# Side-chain swaps in a minibinder designed against NfuA

The target was the Fe/S biogenesis protein NfuA from *Teredinibacter turnerae*.

Target sequence: MLNVTITDSAQTYLRELLEKQACEGIGIRMFVSNPGTPQAETCIAYCRPGEAEEADHVMELSGFNAYFEDRSVPFLDEAKVDYAPDKMGGQLTIRAPNSKMPKISDDSPIEDKINYVLYNEVNPGLASHGGNVSLERLTDDGMAILRFGGGCQGCSAVDMTLKQGVEKTLMERIPELAGVRDVTDHSDKSNAYY

Starting binder sequence: QNEASYNGTTLRKGRDENGRLALSVRHEMRSGSNTVLPYAEHVRIAPIYRGTLVIVEADDDPDEASVVIAPLNDAARRIAEDFRRELERERQ

Predicted structure:
């Protein structure tokens, strides 16, 4: 379900901007690059006639249309586009709380709690080694299956110490976890052929 | 090429007084000039979808970004792409 707010001030700003492009029927298209990662960015682009994708969601605004990339919609949940005229010379802003990682509460699903801890507490520390970790899946009995990537090449003693620290952090922060398992084989040969 | 304009919208790249890369976009609007001054330390450029977009990330809220939209023309697209590549190189 599409749940994006584009404020009246943002629509006024965007309408004037679109009019300046001298392109009849022009609108905007919103999407998230690298969704669900720390590098996620919520983007607005021009959308000329014929550029919308067949699966795009459409929002009719005051004087133009906004299109939304279908796969981005879950990451745009609760997003807000606003225009703040007195900040840094008047800027269009996008707040997208779920583009990188959903905010969590005690009632959040375990998967969301895991991803939150990885994003806020684990991955910043791994970045100093050029590494990262993501949740591959959560098993029915509460086991977190993790995929280590990036600069975590090979099976060095440093890599093993970092993985043990990740497990400890997750188990401390999420008591309902049954355990943690590394699905990542640093020399994973299943992707080398076929 | 450091500047591109289209219908009263100007994208310009350069360097600030500290020698750091800077990008500005000025949209001349009916209510007056709307100038975005991109001297913030944490500027990022998103991948340019169909040649049209620049993003400036706000420093004080990780879920929020300020957005600067480049003029719709090939010269502005090239300037934004060059700026993105230069910025990535300097931040490595």
């Amino acid at each position: 379900m599409l749940n994006v707010t584009i404020t009246d001030s943002a629509q006024t700003y965007l309408r004037e901007l679109l009019e300046k492009q001298a392109c009849e029927g022009i609108g905007i298209r919103m999407f998230v690059s690298n969704p669900g990662t720390p590098q996620a960015e919520t983007c607005i682009a021009y959308c000329r006639p014929g550029e919308a994708e067949e699966a795009d969601h459409v929002m009719e605004l005051s004087g133009f249309n906004a299109y939304f990339e279908d796969r981005s919609v879950p990451f745009l949940d609760e997003a807000k586009v606003d225009y703040a005229p007195d900040k840094m010379g008047g800027q269009l802003t996008i707040r997208a709380p779920n583009s990188k990682m959903p905010k969590i509460s005690d009632d959040s699903p375990i998967e969301d709690k895991i991803n939150y801890v990885l994003y806020n507490e684990v991955n910043p520390g791994l970045a100093s080694h050029g590494g990262n970790v993501s949740l591959e899946r959560l098993t029915d009995d509460g086991m977190a299956i993790l995929r280590f990537g990036g600069g975590c090449q090979g099976c060095s003693a440093v890599d093993m110490t970092l993985k043990q620290g990740v497990e400890k952090t997750l188990m401390e922060r999420i008591p309902e976890l049954a355990g943690v398992r590394d699905v990542t084989d640093h020399s994973d040969k299943s992707n080398a052929y076929y | 090429q450091n500047e591109a304009s289209y219908n009263g919208t100007t994208l310009r790249k350069g360097r600030d007084e500290n020698g750091r890369l800077a990008l500005s976009v000025r949209h001349e609007m009916r209510s007056g000039s709307n100038t975005v001054l991109p001297y913030a330390e944490h500027v990022r450029i998103a991948p340019i979808y169909r040649g049209t977009l620049v993003i400036v990330e706000a420093d004080d809220d990780p879920d929020e970004a300020s957005v600067v939209i480049a003029p719709l023309n090939d010269a502005a697209r090239r300037i934004a792409e060059d700026f993105r590549r230069e910025l990535e190189r300097e931040r490595q």

All structures and binding changes described here were predicted by computation, and none was measured.

## Step 1: T9D/H27L

The T9D/H27L pair lowered predicted affinity relative to the starting design, which served as the first template. In the binder's third strand, His27 had rested against target Leu17, while Thr9, in the second strand, had grazed target Lys20. Neither Leu27 nor Asp9 kept a steady contact.

The binder shifted, losing the hydrogen bonds from its Asn7 and Glu28 to target Lys20 and bringing its Asp16 near the like charge of target Glu41. Both changes could have contributed, but neither could be traced to one swap. The template was retained.

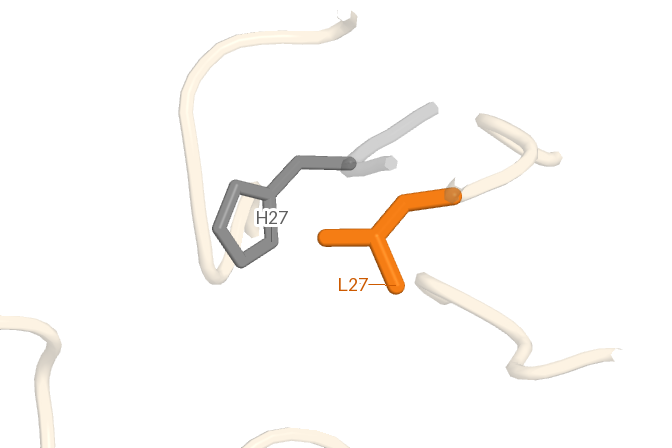
H27L is shown with the old binder laid onto the new pose, the old side chain gray and the new one orange; target residues, blue in close-ups, were too distant to draw. Here and below, any dashes link polar atoms that lie close in one sampled model; a bond that most other predictions lack is treated as absent in the text.

## Step 2: A46V

Introducing A46V was predicted to leave binding about the same. Ala46, in the binder's fifth strand, had only brushed target Glu41 and Cys43, and the larger valine made no lasting contact. Elsewhere, binder Leu37 gained packing against target Gln91, while binder Leu53 lost it against target Cys43 and Ile44. Such exchanges may have balanced out, and the swap was not kept.

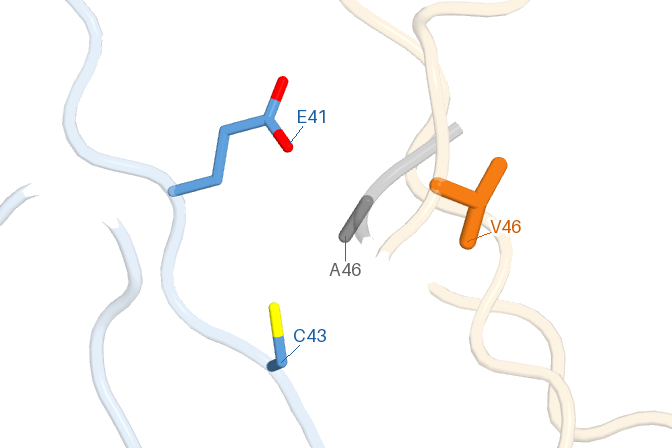
A46V is shown with target Glu41 and Cys43.

## Step 3: I45L/E64V

Between I45L/E64V and the template, the predicted advantage went to the variant. Glu64, in the binder's seventh strand, had lain against target Thr93 and Arg95, and Val64 kept the Arg95 contact. At position 45, in the fifth strand, neither isoleucine nor leucine touched the target steadily in this comparison. Binder Asn7 moved its hydrogen bonding from target Lys20 to Gln21, and binder Thr52 settled against target Ala45.

Valine favors strand geometry and might have steadied the neighboring backbone pairing with the target, although neither swap was tested alone. Both were carried into the new template.

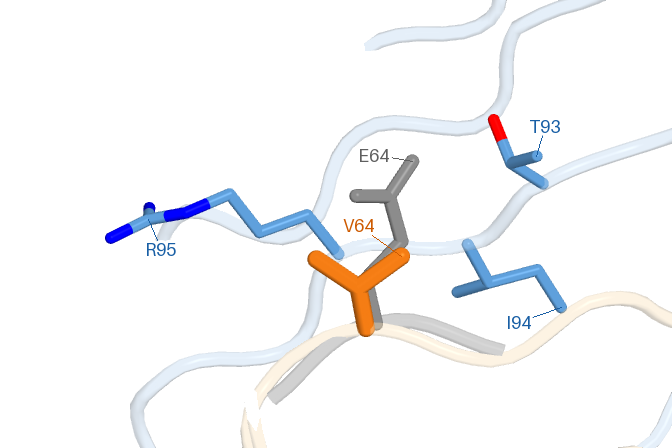
E64V is shown with target Thr93, Ile94 and Arg95.

## Step 4: E28D/D59R

The modelled interface with E28D/D59R was about as good as the template's. Glu28, in the binder's third strand, had made marginal contact with target Glu16 and Lys20, whereas Asp28 hydrogen-bonded to Lys20 through its backbone. In a binder loop, Asp59 had lacked a steady partner, and Arg59 only skimmed target Gln91 and Thr93. Binder Ser31 gained contacts with target Glu16, but binder Arg30 lost its salt bridge to target Glu19. The pair was not adopted.

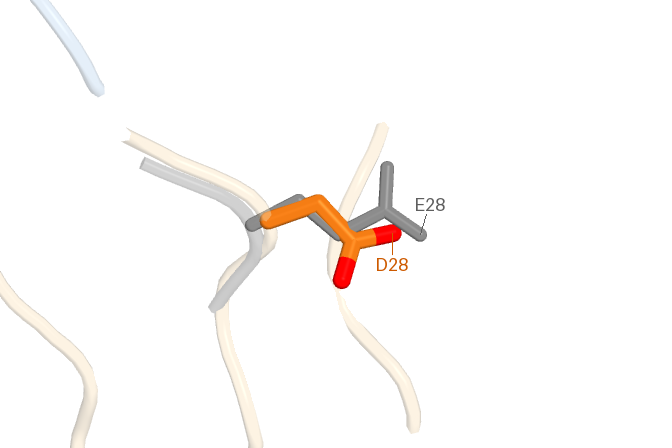
E28D is shown, with no target residue near enough to draw.

## Step 5: E28D

Once E28D alone was in the sequence, predicted affinity was higher. The shorter side chain kept its negative charge and a faint contact with target Lys20, but no longer grazed target Glu16. Withdrawing from a like charge may have helped, though the contacts offered no clear explanation. Binder Ser66 also lost its packing against target Gln91.

Comparison with step 4 suggested that D59R had cancelled the benefit there. E28D joined the template.

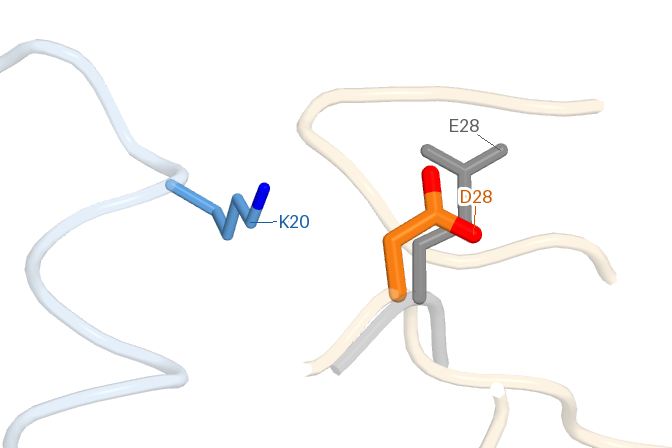
E28D is shown with target Lys20.

## Step 6: Y49W/A70I

Y49W/A70I made predicted binding weaker. Tyr49, in the binder's fifth strand, had hydrogen-bonded to target Arg29 while sitting against Phe31 and Ala45. Trp49 touched all three and also reached target Cys47 and Glu51, but lost the hydrogen bond. In the binder's seventh strand, position 70 only brushed target Tyr46, whether alanine or isoleucine.

A broader ring apparently did not make up for the tyrosine hydroxyl, although Ile70 or the return of binder Asn7 from target Gln21 to Lys20 could also have mattered. Both swaps were dropped.

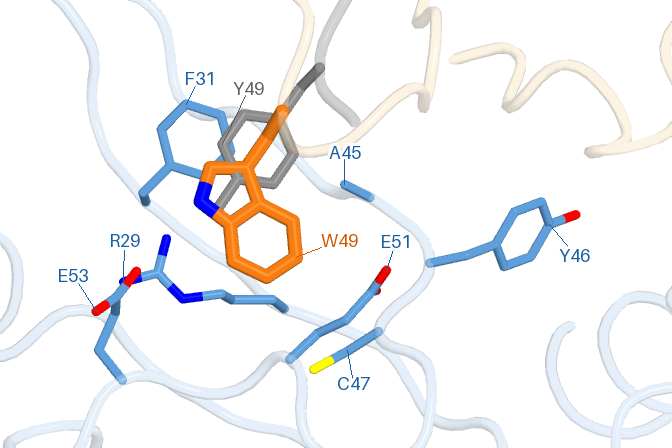
Y49W is shown with target Arg29, Phe31, Ala45, Tyr46, Cys47, Glu51 and Glu53.

## Step 7: R50N/P62E

R50N/P62E lowered predicted affinity sharply. Binder loop residue Arg50 had formed a salt bridge with target Glu53 and a hydrogen bond to the backbone of target Glu51. The short, neutral Asn50 lost both, though it touched Glu51 and kept a backbone hydrogen bond to target Arg48. In another binder loop, Pro62 had grazed target Lys100, and Glu62 found no steady partner.

Removing a positive charge beside acidic target residues was a plausible cause, but replacing proline might also have loosened the loop leading into the seventh strand. The template stayed as it was.

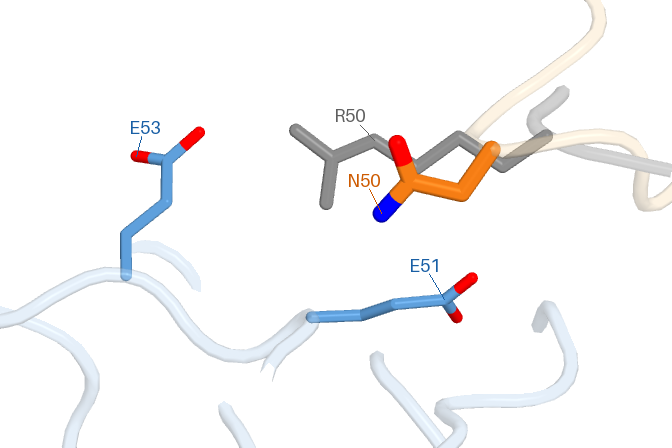
R50N is shown with target Glu51 and Glu53.

## Step 8: A65Q/P71M

Introducing A65Q/P71M greatly reduced predicted binding. Both positions lay in the binder's seventh strand, where Ala65 had paired backbone to backbone with target Ile94 and Pro71 had nestled against target Gln21 and Tyr46. The variant could not be placed reliably on the target, so its contacts were unknown. Glutamine might have crowded the paired strands, or methionine might have lacked the shape imposed by proline. Neither swap was kept.

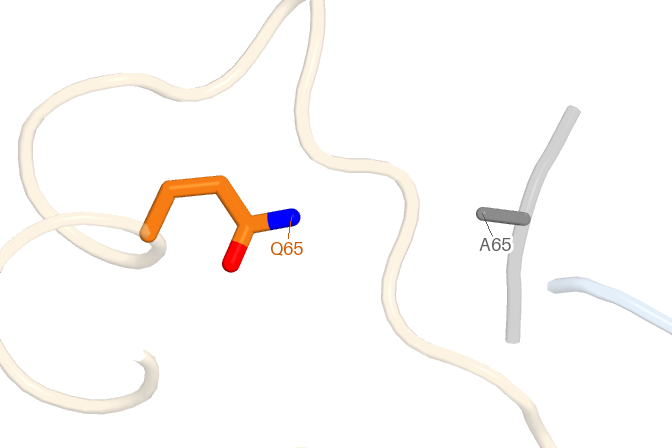
A65Q is shown with the old binder laid onto the new pose and no target residue near enough to draw.

## Step 9: G8F/V36Y

Against G8F/V36Y, the template held a large predicted advantage. Binder loop residue Gly8 had scarcely reached target Lys20, whereas Phe8 pressed against it. In the binder's fourth strand, Tyr36 lay against target Gln91, as Val36 had.

Farther away, salt bridges disappeared between binder Arg44 and target Glu41 and between binder Arg50 and target Glu53. The added bulk, or the loss of glycine's flexibility, may have disturbed the wider fit despite the extra local contact. The pair was discarded.

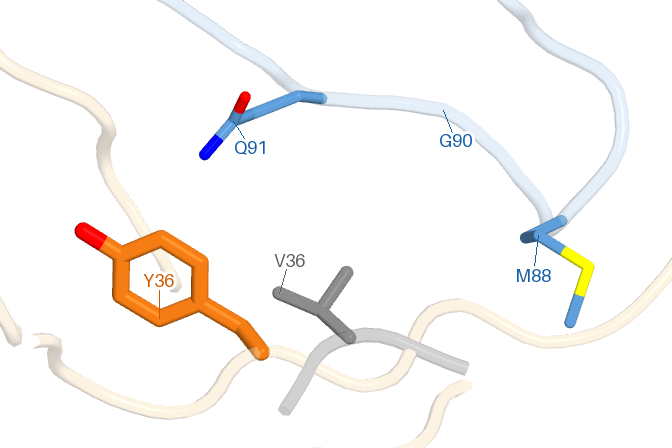
V36Y is shown with target Met88, Gly90 and Gln91.

## Step 10: N7E/Y49K

The modelled interface with N7E/Y49K was far worse than the template's. Binder loop residue Asn7 had hydrogen-bonded to and leaned on target Gln21, and binder Tyr49 had engaged target Arg29, Phe31 and Ala45. No trustworthy arrangement emerged for the variant. Lysine would remove the aromatic ring and put a positive charge near target Arg29, a likely penalty, but this step could not separate it from N7E. The template was unchanged.

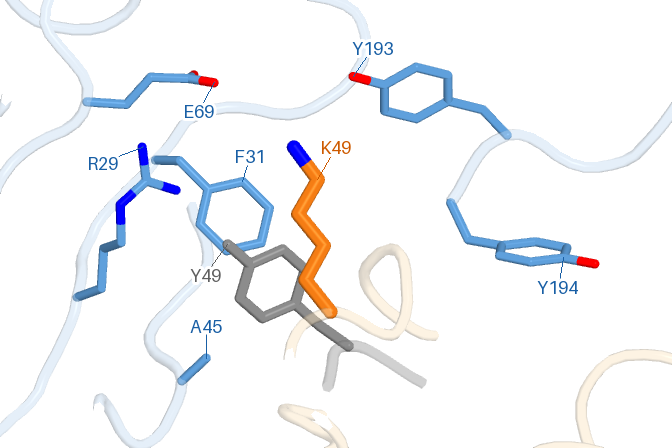
Y49K is shown with target Arg29, Phe31, Ala45, Glu69, Tyr193 and Tyr194.

## Step 11: P47M/R84I

With P47M/R84I in the sequence, predicted affinity was higher. Pro47, in the binder's fifth strand, had made only glancing contact with target Cys43, whereas Met47 lay against target Phe31. Position 84, in the binder's helix, had no steady target contact before or after.

Methionine's flexible, nonpolar side chain suits an aromatic neighbor, and removing proline may also have regularized the strand. An indirect contribution from Ile84 remained possible, however, and both swaps entered the template.

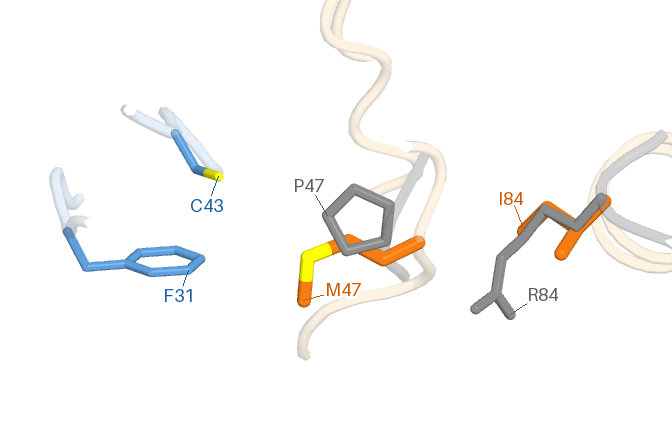
P47M/R84I is shown with target Phe31 and Cys43.

## Step 12: A22L

A22L made little difference to predicted binding. Neither alanine nor leucine at this position in the binder's third strand held a contact with the target, so the added nonpolar surface presumably had nothing to engage there. Among the changes elsewhere, target Gln91 traded a hydrogen bond with binder Ser66 for one with binder Glu57. The swap was not retained.

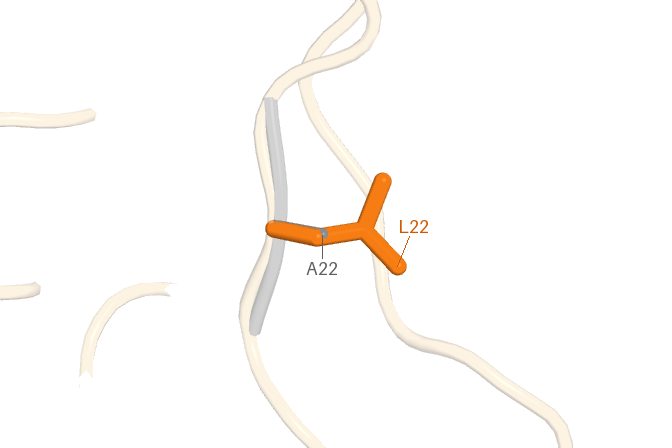
A22L is shown, with no target residue near enough to draw.

## Step 13: N34Q/L45K

N34Q/L45K kept predicted affinity roughly unchanged. Asn34, in the binder's fourth strand, had touched and hydrogen-bonded to target Tyr13 and bonded to the backbones of target Gly89 and Gly90. Gln34 preserved all but the Gly89 bond. Binder Leu45 by now rested against target Glu41, and Lys45 kept that contact while adding a hydrogen bond to target Ser33.

Binder Asp59 lost a salt bridge that it had acquired with target Lys87. Gains and losses seemed to offset each other, and the template stood.

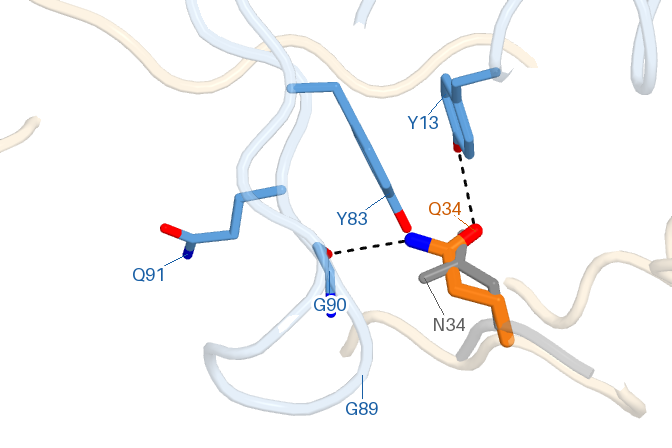
N34Q is shown with target Tyr13, Tyr83, Gly89, Gly90 and Gln91.

## Step 14: N7E/A22Y

Introducing N7E/A22Y was predicted to leave binding essentially intact. Binder Glu7 still lay against target Gln21, but exchanged asparagine's hydrogen bonds there for a salt bridge with target Arg48. Binder Tyr22, like alanine and leucine before it, made no steady contact. The tolerance of Glu7 pointed toward Y49K as the main liability in step 10, although the template and accompanying swap differed. The pair was not carried forward.

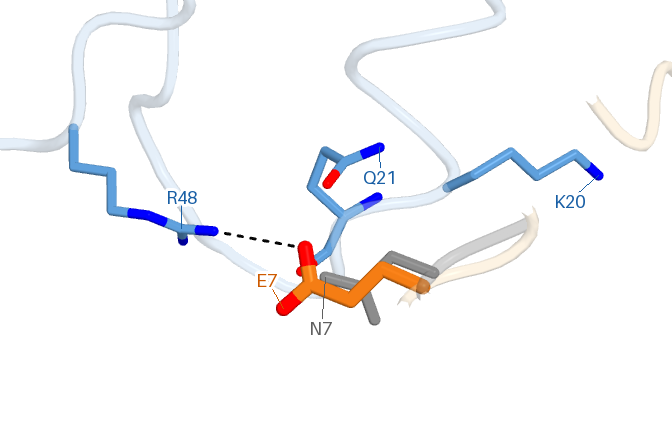
N7E is shown with target Lys20, Gln21 and Arg48.

## The final design: E28D/I45L/P47M/E64V/R84I

The best design overall was the template produced in step 11, which was predicted to bind far better than the start and had a confidently modelled interface.

Final binder sequence: QNEASYNGTTLRKGRDENGRLALSVRHDMRSGSNTVLPYAEHVRLAMIYRGTLVIVEADDDPDVASVVIAPLNDAARRIAEDFIRELERERQ

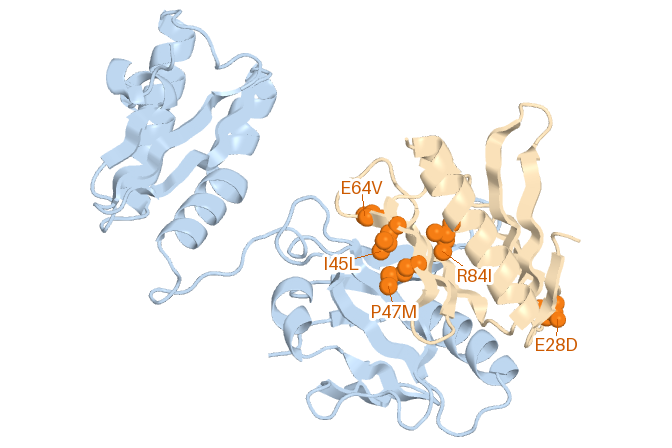
The final complex is shown with the target pale blue, the binder pale orange and the side chains that differ from the start as orange spheres.

## What the predictions favored against NfuA

The predictions favored a binder strand paired with the target's, through backbone hydrogen bonds from binder Ala65 and Val67 to target Ile94 and Leu92. Nonpolar binder side chains flanked this pairing: Val64 against target Thr93 and Arg95, Ile69 against Leu17 and Tyr46, and Pro71 against Gln21 and Tyr46. Around target Phe31, the preferred binder offered a flexible, nonpolar Met47 and an aromatic Tyr49 able to hydrogen-bond to target Arg29.

Positive binder residues Arg30, Arg44 and Arg50 met target Glu19, Glu41 and Glu53, respectively, while binder Asp59 met target Lys87. Along the target helix, binder His27 and Met29 supplied packing, and aspartate was preferred to glutamate at binder position 28, the only gain isolated to one swap. Binder positions 7 and 34 suited polar side chains, with some latitude.

The predictions disfavored variants that replaced binder His27, Tyr49, Arg50, Ala65 or Pro71, or put aromatic rings at positions 8 and 36, though each warning came from paired swaps. Enlarging binder positions 22 or 46, where the new side chains found no steady partner, brought no predicted benefit.